The target is an NTP transferase domain-containing protein from Pontixanthobacter, possibly a single domain of it. Its site combines strands, flanking helices and loops, with hydrophobic patches, accessible backbone and a few charges.

Target sequence: MPRASNPNICLAILAAGQSRRFGEADKLVQLLNGRMLGVHVAATLASLNVTSRMVITSAGDHPCADEWSSFGYGVAVNKNASQGLGTSVAMAAHVAMDFSADALLVCLADMPFVPVDHFERLIDTFQSNDGAAIIASYGGTTVSPPALFDKTLFAKLAEFDGNTGARNMLSSATRVLINPDLLADIDTPEQLRKANAGAGFRSD

Starting 77-residue minibinder: MLTAKEQIKAELAKRKEEVLKVMPPEETDELFNNANRQLEAYTKRTSNEQKIRRFGETLFPYIGYQYRQAVKELAKQ

In silico complex, binder last:
């Protein structure tokens, strides 16, 4: 039975992760197809039908910050980001409560290939399934972000710290199928180089 | 009559006064300078008053969160 109302959805892009495999360089400022990696998800989702938009970053003067703001995202600074991803999830949950959100939609800035249609399917699944508190992406092996959390979970998410991961919660999620190639993250310079080359160059 | 941008700036200034009561001045300046920079970046590309007003609404929940964290930190003294 579908939910009767248009839910208030808070979209949070997590962009405060460490770039240790890029050495001293911030991977989010590296170019993917001519655009900073950290901006791709924000640009893709600029037209998604959500009530509020946030990017969670480690610094307010991040090189992507003006682009994020220009697409209509509020930019939230998580000074505890080095303690782990759970601290960014906790901040997103706190902010979602202040928006009086019905749901929090979480995605990662280093997963640039997830199309807007998939996010729409996550939202549609939430609207049509009153019993599903967690909706998550599934490429065939494990559940992962992007994921949508019902407001009943916000207090629990807000307790997350550097030792707490959302992955344990995602195991019970309602799954939305997607081609696993679209869930690819970019963590290394080699992955970035392949992604730039893969725009049709590999065929001889 | 104030534009949407001027109304948001006025509200940010008002909130800054309240945040200063619970947060060190340097941290307060950083928080509100970042909020004003976001407003400037958005309004550089957008002149629509309704869109600007809606964007301003994204700034206030995060500021509210930071205010409450500062209050909690004071209580731990």
């Amino acid at each position: 039975m579908p939910r009767a109302s248009n839910p208030n959805i808070c979209l949070a892009i997590l962009a405060a992760g460490q770039s240790r495999r890029f050495g001293e360089a911030d991977k989010l400022v590296q170019l993917l197809n001519g655009r900073m990696l950290g901006v791709h998800v924000a640009a893709t989702l600029a037209s998604l039908n959500v009530t509020s938009r946030m990017v969670i970053t480690s610094a307010g003067d991040h090189p992507c910050a003006d682009e994020w703001s220009s697409f209509g995202y509020g930019v939230a600074v998580n000074k505890n980001a080095s303690q782990g991803l759970g601290t960014s999830v906790a901040m997103a949950a706190h902010v979602a409560m202040d928006f009086s959100a019905d749901a929090l939609l979480v995605c990662l800035a280093d997963m640039p290939f997830v199309p807007v249609d998939h996010f729409e399917r996550l939202i549609d699944t939430f609207q049509s399934n009153d019993g599903a508190a967690i909706i998550a992406s599934y490429g065939g092996t494990t559940v992962s972000p992007p994921a949508l959390f019902d407001k009943t979970l916000f207090a629990k998410l807000a307790e997350f710290d550097g030792n707490t991961g959302a992955r344990n919660m995602l195991s019970s999620a309602t799954r939305v199928l997607i081609n696993p190639d679209l869930l690819a993250d970019i963590d290394t310079p080699e992955q970035l180089r392949k992604a730039n080359a893969g725009a049709g160059f590999r065929s001889d | 009559m104030l534009t949407a941008k001027e109304q948001i700036k006025a509200e940010l200034a008002k909130r800054k006064e309240e945040v200063l009561k619970v947060m060190p001045p340097e941290e307060t300046d950083e928080l509100f300078n970042n909020a004003n920079r976001q407003l400037e970046a958005y309004t550089k590309r957008t002149s629509n008053e309704q869109k600007i007003r809606r964007f301003g609404e994204t700034l206030f929940p995060y500021i509210g969160y930071q205010y409450r964290q500062a209050v909690k930190e004071l209580a731990k003294q």

The binder's helix 2 lies against target D66, S69, S70 and V75, while helix 3 reaches from target G72 across A76 to M91, H94, D98 and F99. All structures and verdicts here come from computation, with no affinity measured.

## Candidate 1: N34S, R54Q, P61F

In helix 3, binder P61 rests on target D98 and F99, and R54 grazes target T51. In helix 2, N34 brushes target G60 and V77. Together the mutations are predicted to improve binding and form the new baseline.

F61 keeps proline's partners, S34 stays marginal and Q54 makes no lasting contact. Binder F55, T58 and Y62 gain packing on target Y73, F99 and M54, respectively, suggesting that helix 3 seats better.

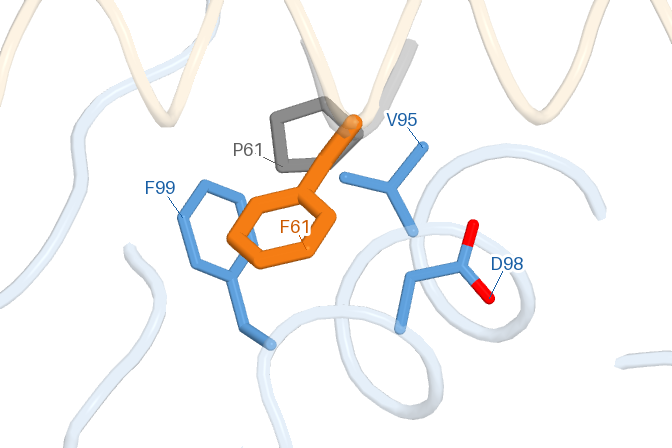
P61F beside target V95, D98 and F99, with the old side chain gray, the new one orange and target residues blue. Throughout, dashed lines are the polar contacts of just the one model drawn; some don't hold up in repeat predictions, and the text doesn't count them.

## Candidate 2: E27V, Y42D, R45K

Along helix 2, E27 forms a salt bridge with target K79, Y42 covers target S69 and G72, and R45 meets target F71 and hydrogen-bonds to the S70 backbone. Predicted affinity decreases sharply.

No reliable pose emerges. Losing the salt bridge and burying an aspartate are both plausible costs.

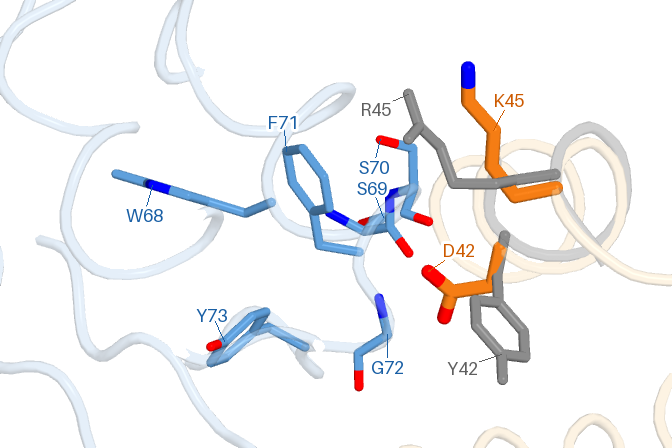
R45K and Y42D overlaid on the baseline pose near target S69, S70, F71 and G72.

## Candidate 3: P25K, Y42L

Binder P25 in helix 2 has no stable partner, while Y42 lies on target S69 and G72. This candidate is predicted to bind better, and both mutations carry forward.

K25 stays free and L42 only skims the target. Binder F55 now reaches target G74, while T58 and Q66 gain hydrogen bonds to target S52 and the V77 backbone. The smaller leucine may let helix 3 settle closer.

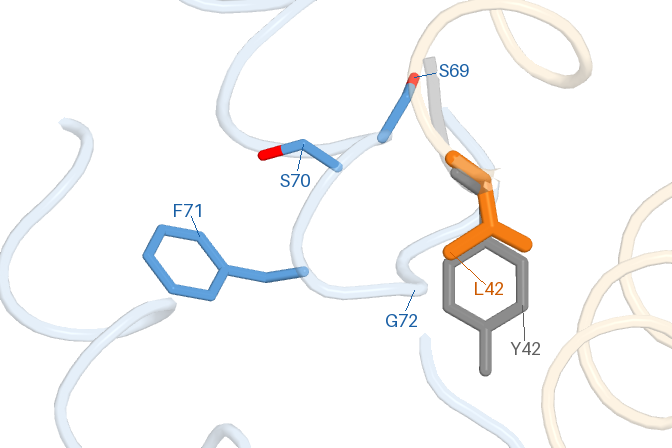
Y42L beside target S69, S70 and G72.

## Candidate 4: F55V, E57S

In helix 3, F55 spans target G72, Y73 and G74, and E57 leans on target F99. Predicted binding is about the same, so the baseline stays.

V55 retains only target G72, and S57 still meets target F99. Binder T58 trades its hydrogen bond for packing on target F99, which may compensate.

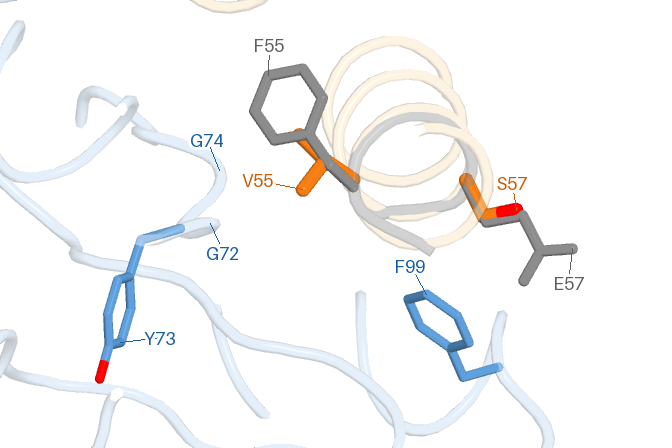
F55V and E57S with target G72, Y73, G74 and F99.

## Candidate 5: Q38M, A41T, K51Q

Binder Q38 sits against target S69 and V75, hydrogen-bonding to the latter's backbone. A41 touches target D66, and K51 skims target S70 through G72. The set is predicted to impair binding severely.

M38 and T41 touch more residues, Q51 disengages and binder T58 loses its hydrogen bond. Methionine cannot reproduce glutamine's bond to the strand, a likely cost that extra packing does not repay.

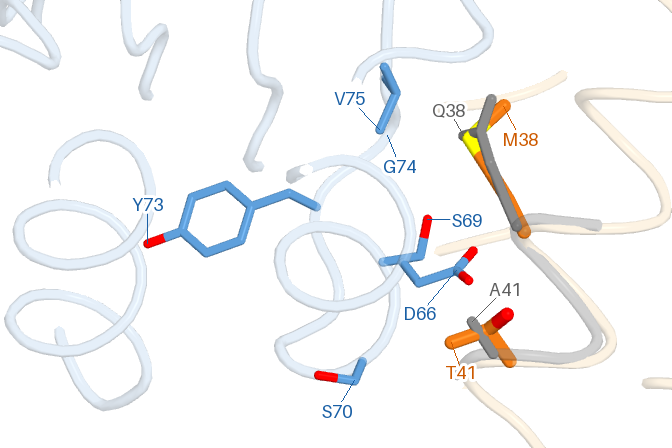
Q38M and A41T near target D66, S69, S70 and V75.

## Candidate 6: E27D, S34V

Binder E27 pairs with target K79, and S34 lightly touches target G60. Predicted affinity decreases steeply.

D27 hardly reaches the lysine, V34 presses on target G60, and binder T58 loses its hydrogen bond. Aspartate keeps the charge but seems too short for the salt bridge, though valine's bulk could also shift helix 2.

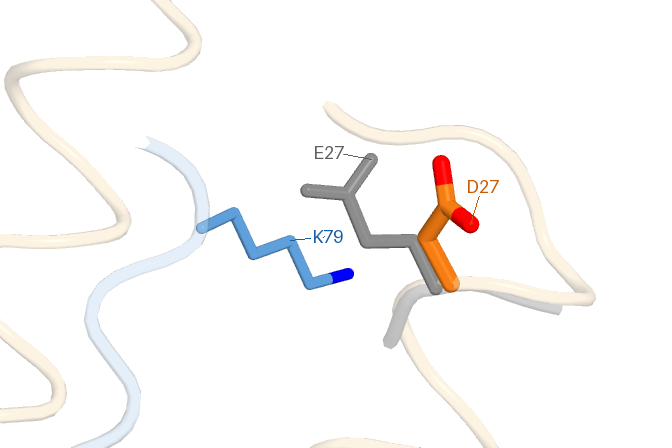
E27D beside target K79.

## Candidate 7: E27D, R37N, Q38A

Binder E27 and R37 form salt bridges with target K79 and D66, while Q38 bonds to the target V75 backbone. The candidate is predicted to bind far worse.

D27 and N37 lose contact, and A38 only brushes target S69. Shortening all three side chains probably strips helix 2 of its polar anchors.

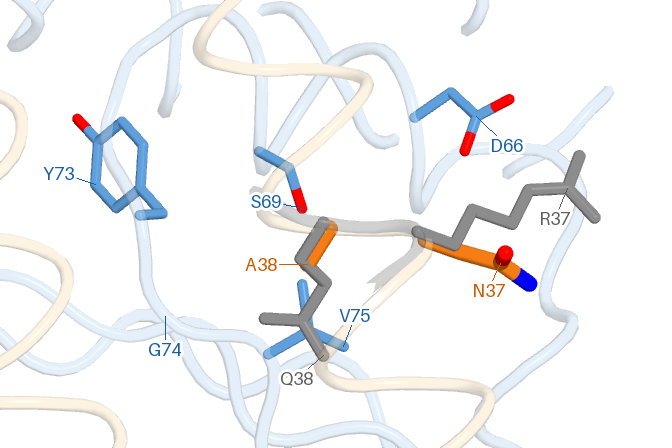
Q38A and R37N near target D66, S69 and V75.

## Candidate 8: R45E, F55Y

Binder R45 rests on target S70 and F71, and F55 on target G72 through G74. The pair is predicted to impair binding.

Y55 adds hydrogen bonds to target S69 and the Y73 backbone, but E45 loses target F71. The binder's E27 salt bridge and T58 hydrogen bond also vanish, so the new bonds may come at the expense of overall fit.

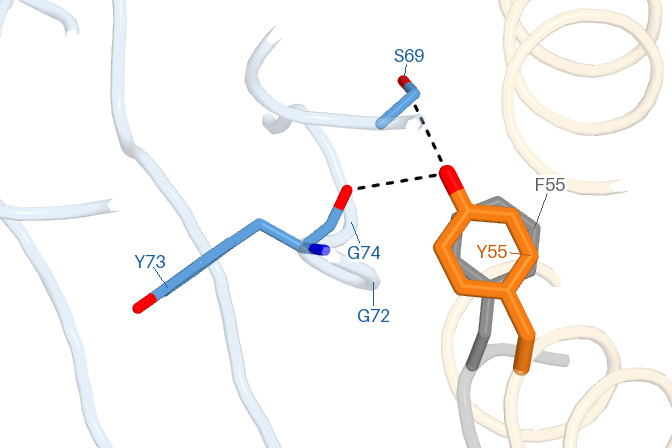
F55Y with target S69, G72, Y73 and G74.

## Candidate 9: K51G, F55T, Q66W

Along helix 3, K51 grazes target S70 through G72, F55 covers target G72 through G74, and Q66 bonds to the target V77 backbone. Predicted affinity is essentially unchanged, and nothing carries forward.

G51 has no steady partner, and T55 hydrogen-bonds to the target G72 backbone. W66 preserves glutamine's bond while adding packing on target N78, K79 and M91. Gains and losses may cancel.

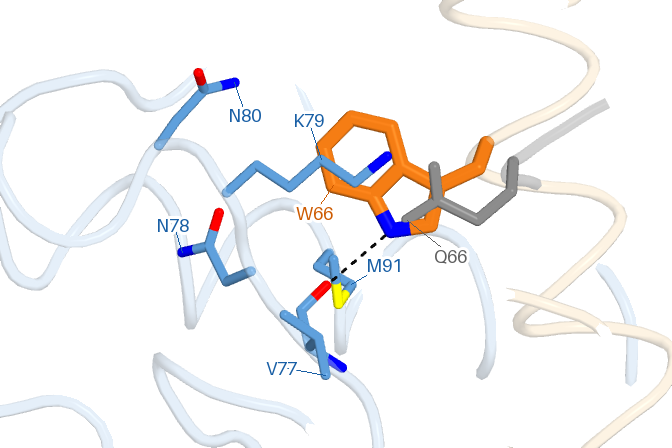
Q66W among target V77, N78, K79 and M91.

## Candidate 10: F55V, F61N, Y62L

Binder F55 lies over target G72 through G74, and F61 over target D98 and F99. Y62 contacts target A76 and M91 and bonds to the V77 backbone. Replacing all three rings leaves predicted binding about level, and the baseline stands.

V55 keeps target G72, N61 keeps both partners, and L62 meets target G74, A76 and V95. Binder Y65 also gains target V95. This surface apparently accepts alternative packing.

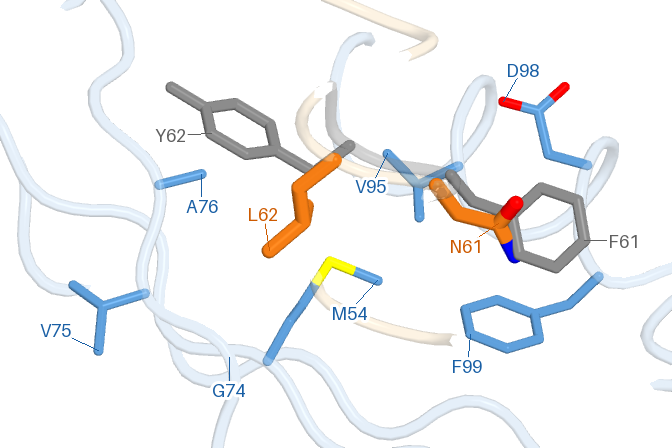
Y62L and F61N near target G74, A76, V95, D98 and F99.

## Candidate 11: E27D, Q38L, F61L

Binder E27 pairs with target K79, Q38 bonds to target V75, and F61 contacts target D98 and F99. A large decrease in predicted affinity follows.

L61 keeps its partners and L38 packs against target A65, S69 and V75, with a main-chain hydrogen bond to S69. However, the salt bridge and the bonds to target V75, V77 and S52 disappear. Again, packing seems a poor substitute for these polar links.

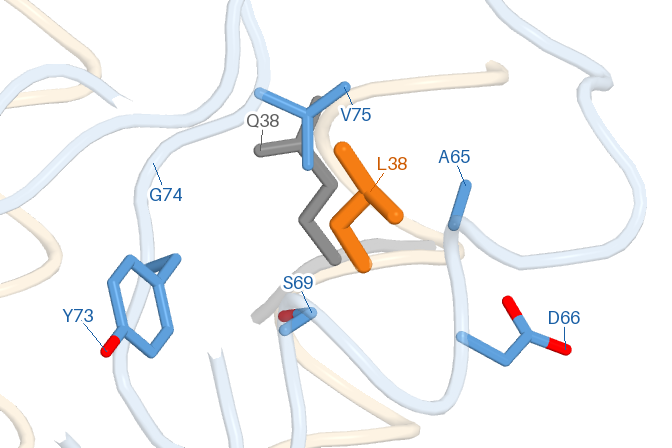
Q38L beside target A65, S69 and V75.

## Candidate 12: F61K, Y62F, Y65K

Binder F61 covers target D98 and F99, Y62 engages target A76, V77 and M91, and Y65 lies on target M91 and H94. These mutations are predicted to impair binding greatly.

The binder cannot be placed with confidence. Two lysines probably suit this largely hydrophobic patch poorly, despite target D98 nearby, and the lost hydroxyl at binder position 62 may contribute.

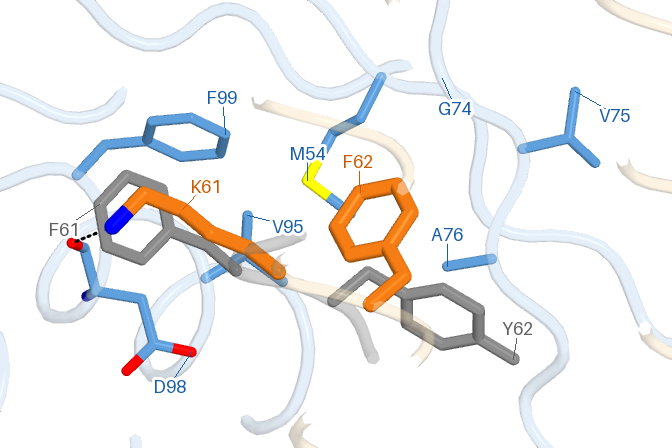
Y62F and F61K with target A76, V95, D98 and F99.

## Candidate 13: L42Y, Q54R, F61P

These mutations restore starting residues. Binder L42 skims target S69, S70 and G72, Q54 brushes target T51, and F61 meets target D98 and F99. The reversion is predicted to bind worse.

Y42 packs more fully, P61 keeps the same partners and R54 is free. Yet binder F55 loses target Y73 and G74, and T58 its hydrogen bond, consistent with positions 42 and 61 influencing how helix 3 seats.

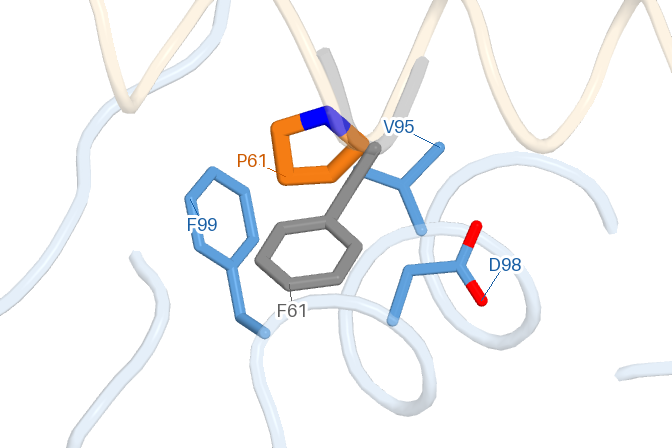
F61P beside target V95, D98 and F99.

## Candidate 14: L42F, R45K, K51A

Binder L42 and K51 lightly touch the region around target S70 and G72, while R45 lies on target S70 and F71. Predicted affinity decreases.

F42 contacts target G72, K45 retains only target S70, and A51 disengages. Binder T58 loses its hydrogen bond. A ring at position 42 may hold the helices off the surface, though its effect is not isolated.

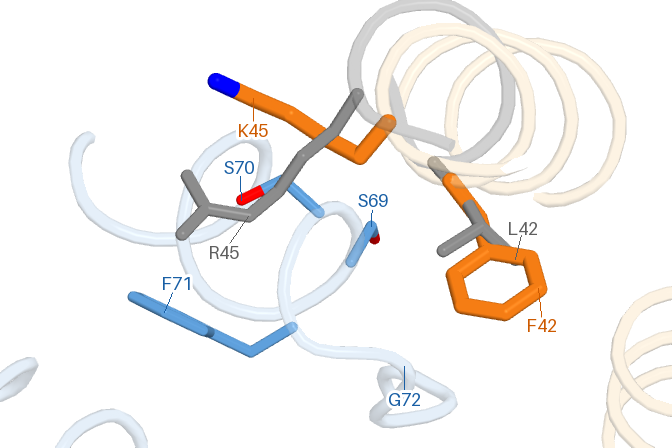
L42F and R45K near target S69, S70, F71 and G72.

## Candidate 15: A41I, Y65F, Q66R

Binder A41 touches target D66, Y65 rests on target M91 and H94, and Q66 bonds to the target V77 backbone. Predicted affinity increases, and all three mutations join the baseline.

I41 extends over target D66, S69 and S70, while F65 keeps tyrosine's partners. Binder L42, T58 and Y62 also gain packing. R66 loses the backbone bond and lies against the like-charged target K79, a drawback that the broader packing plausibly outweighs.

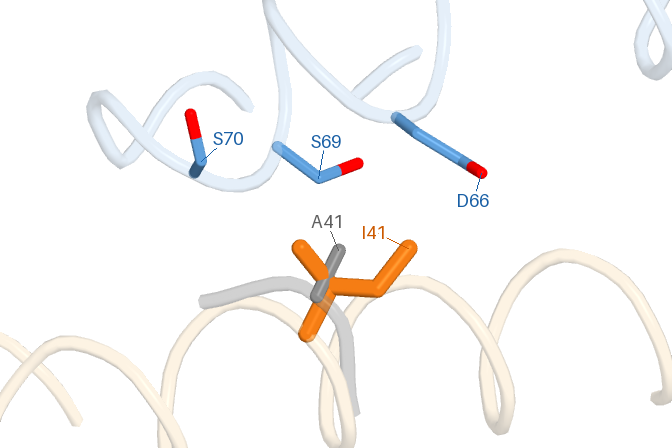
A41I against target D66, S69 and S70.

## Candidate 16: I41W, L42I, F61M

Binder I41 covers target D66, S69 and S70, L42 meets target G72, and F61 contacts target D98 and F99. The result is predicted to bind much worse.

Without a dependable pose, contacts cannot explain this. Tryptophan may be too large for the space isoleucine fills.

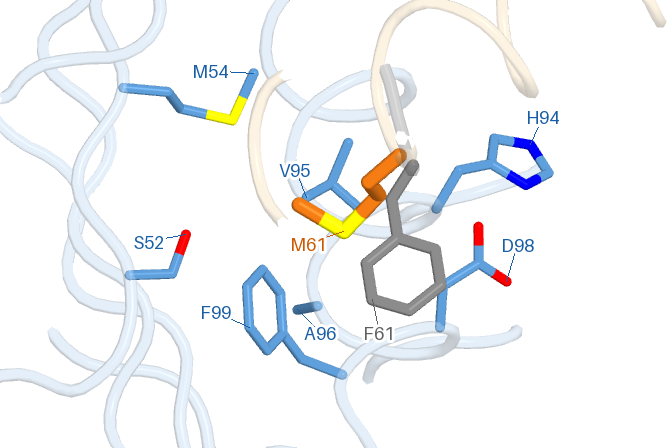
F61M overlaid on the baseline pose near target V95, D98 and F99.

## Candidate 17: Q38Y, L42R

Binder Q38 holds the target V75 backbone and touches S69, while L42 sits on target G72. Predicted affinity decreases markedly.

The placement is uncertain. Tyrosine likely disrupts the bond to the strand, and arginine may add unwelcome bulk and charge.

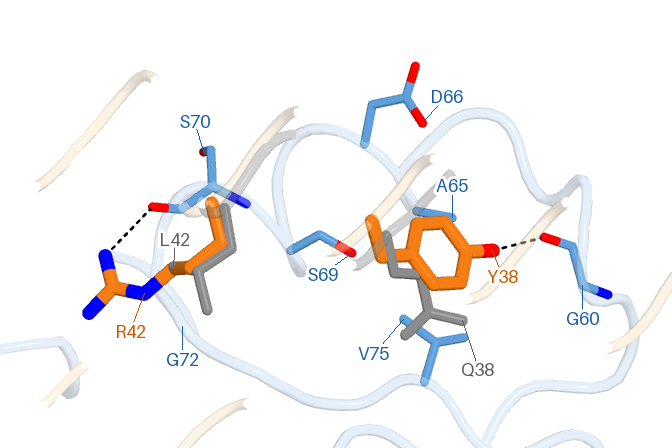
Q38Y and L42R near target S69, G72 and V75.

## Candidate 18: E27Q, L42E, R68K

Binder E27 and R68 form salt bridges with target K79 and D98, and L42 contacts target G72. The combination is predicted to impair binding strongly.

No trustworthy arrangement is found. Neutralizing position 27 removes a charge pair, and glutamate at 42 may be costly to bury. The lysine's role is unresolved.

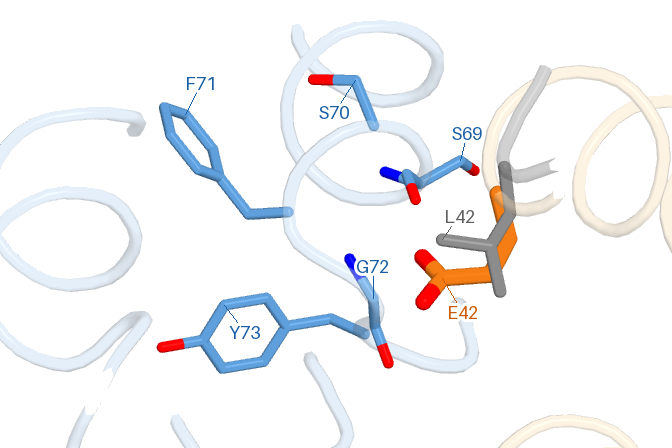
L42E overlaid on the baseline pose beside target S69, S70 and G72.

## The final design and its interface

Candidate 15 is the best overall and is predicted to bind far better than the start, with a confidently modelled interface. It carries P25K, N34S, A41I, Y42L, R54Q, P61F, Y65F and Q66R.

Final sequence: MLTAKEQIKAELAKRKEEVLKVMPKEETDELFNSANRQLEILTKRTSNEQKIRQFGETLFFYIGFRYRQAVKELAKQ

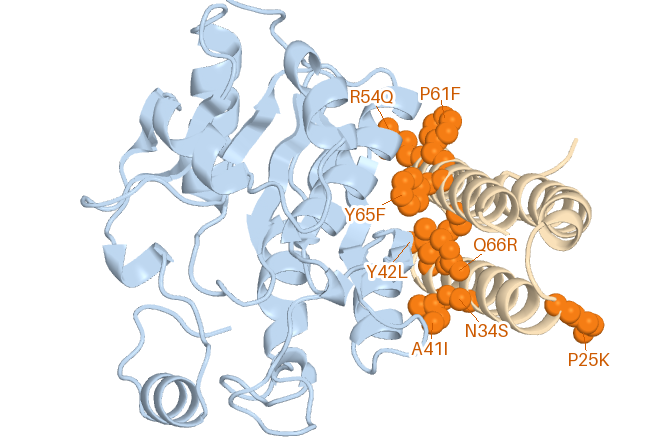
The final complex, with the target pale blue, the binder pale orange and side chains that differ from the start as orange spheres.

On helix 2, the predictions favor polar side chains with enough reach: E27 for target K79, R37 for target D66, Q38 for the target V75 backbone and R45 for target S70. Every candidate altering E27 or Q38 is predicted to bind far worse, although none changes either alone. Medium aliphatic residues, I41 and L42, suit the target surface from D66 to G72.

On helix 3, they favor hydrophobic coverage: F61 on target F99, Y62 around target A76, and F65 on target M91 and H94, with R68 pairing with target D98. Binder positions 55, 61, 62 and 66 tolerate some substitution. The T58 bond to target S52 also disappears in neutral candidates, so it seems dispensable.

The predictions argue against shortening the polar anchors, trading Q38 for packing, placing tryptophan at 41 or a ring or charge at 42, and putting lysines at both 61 and 65. Because the mutations come in groups, each of these preferences remains an inference.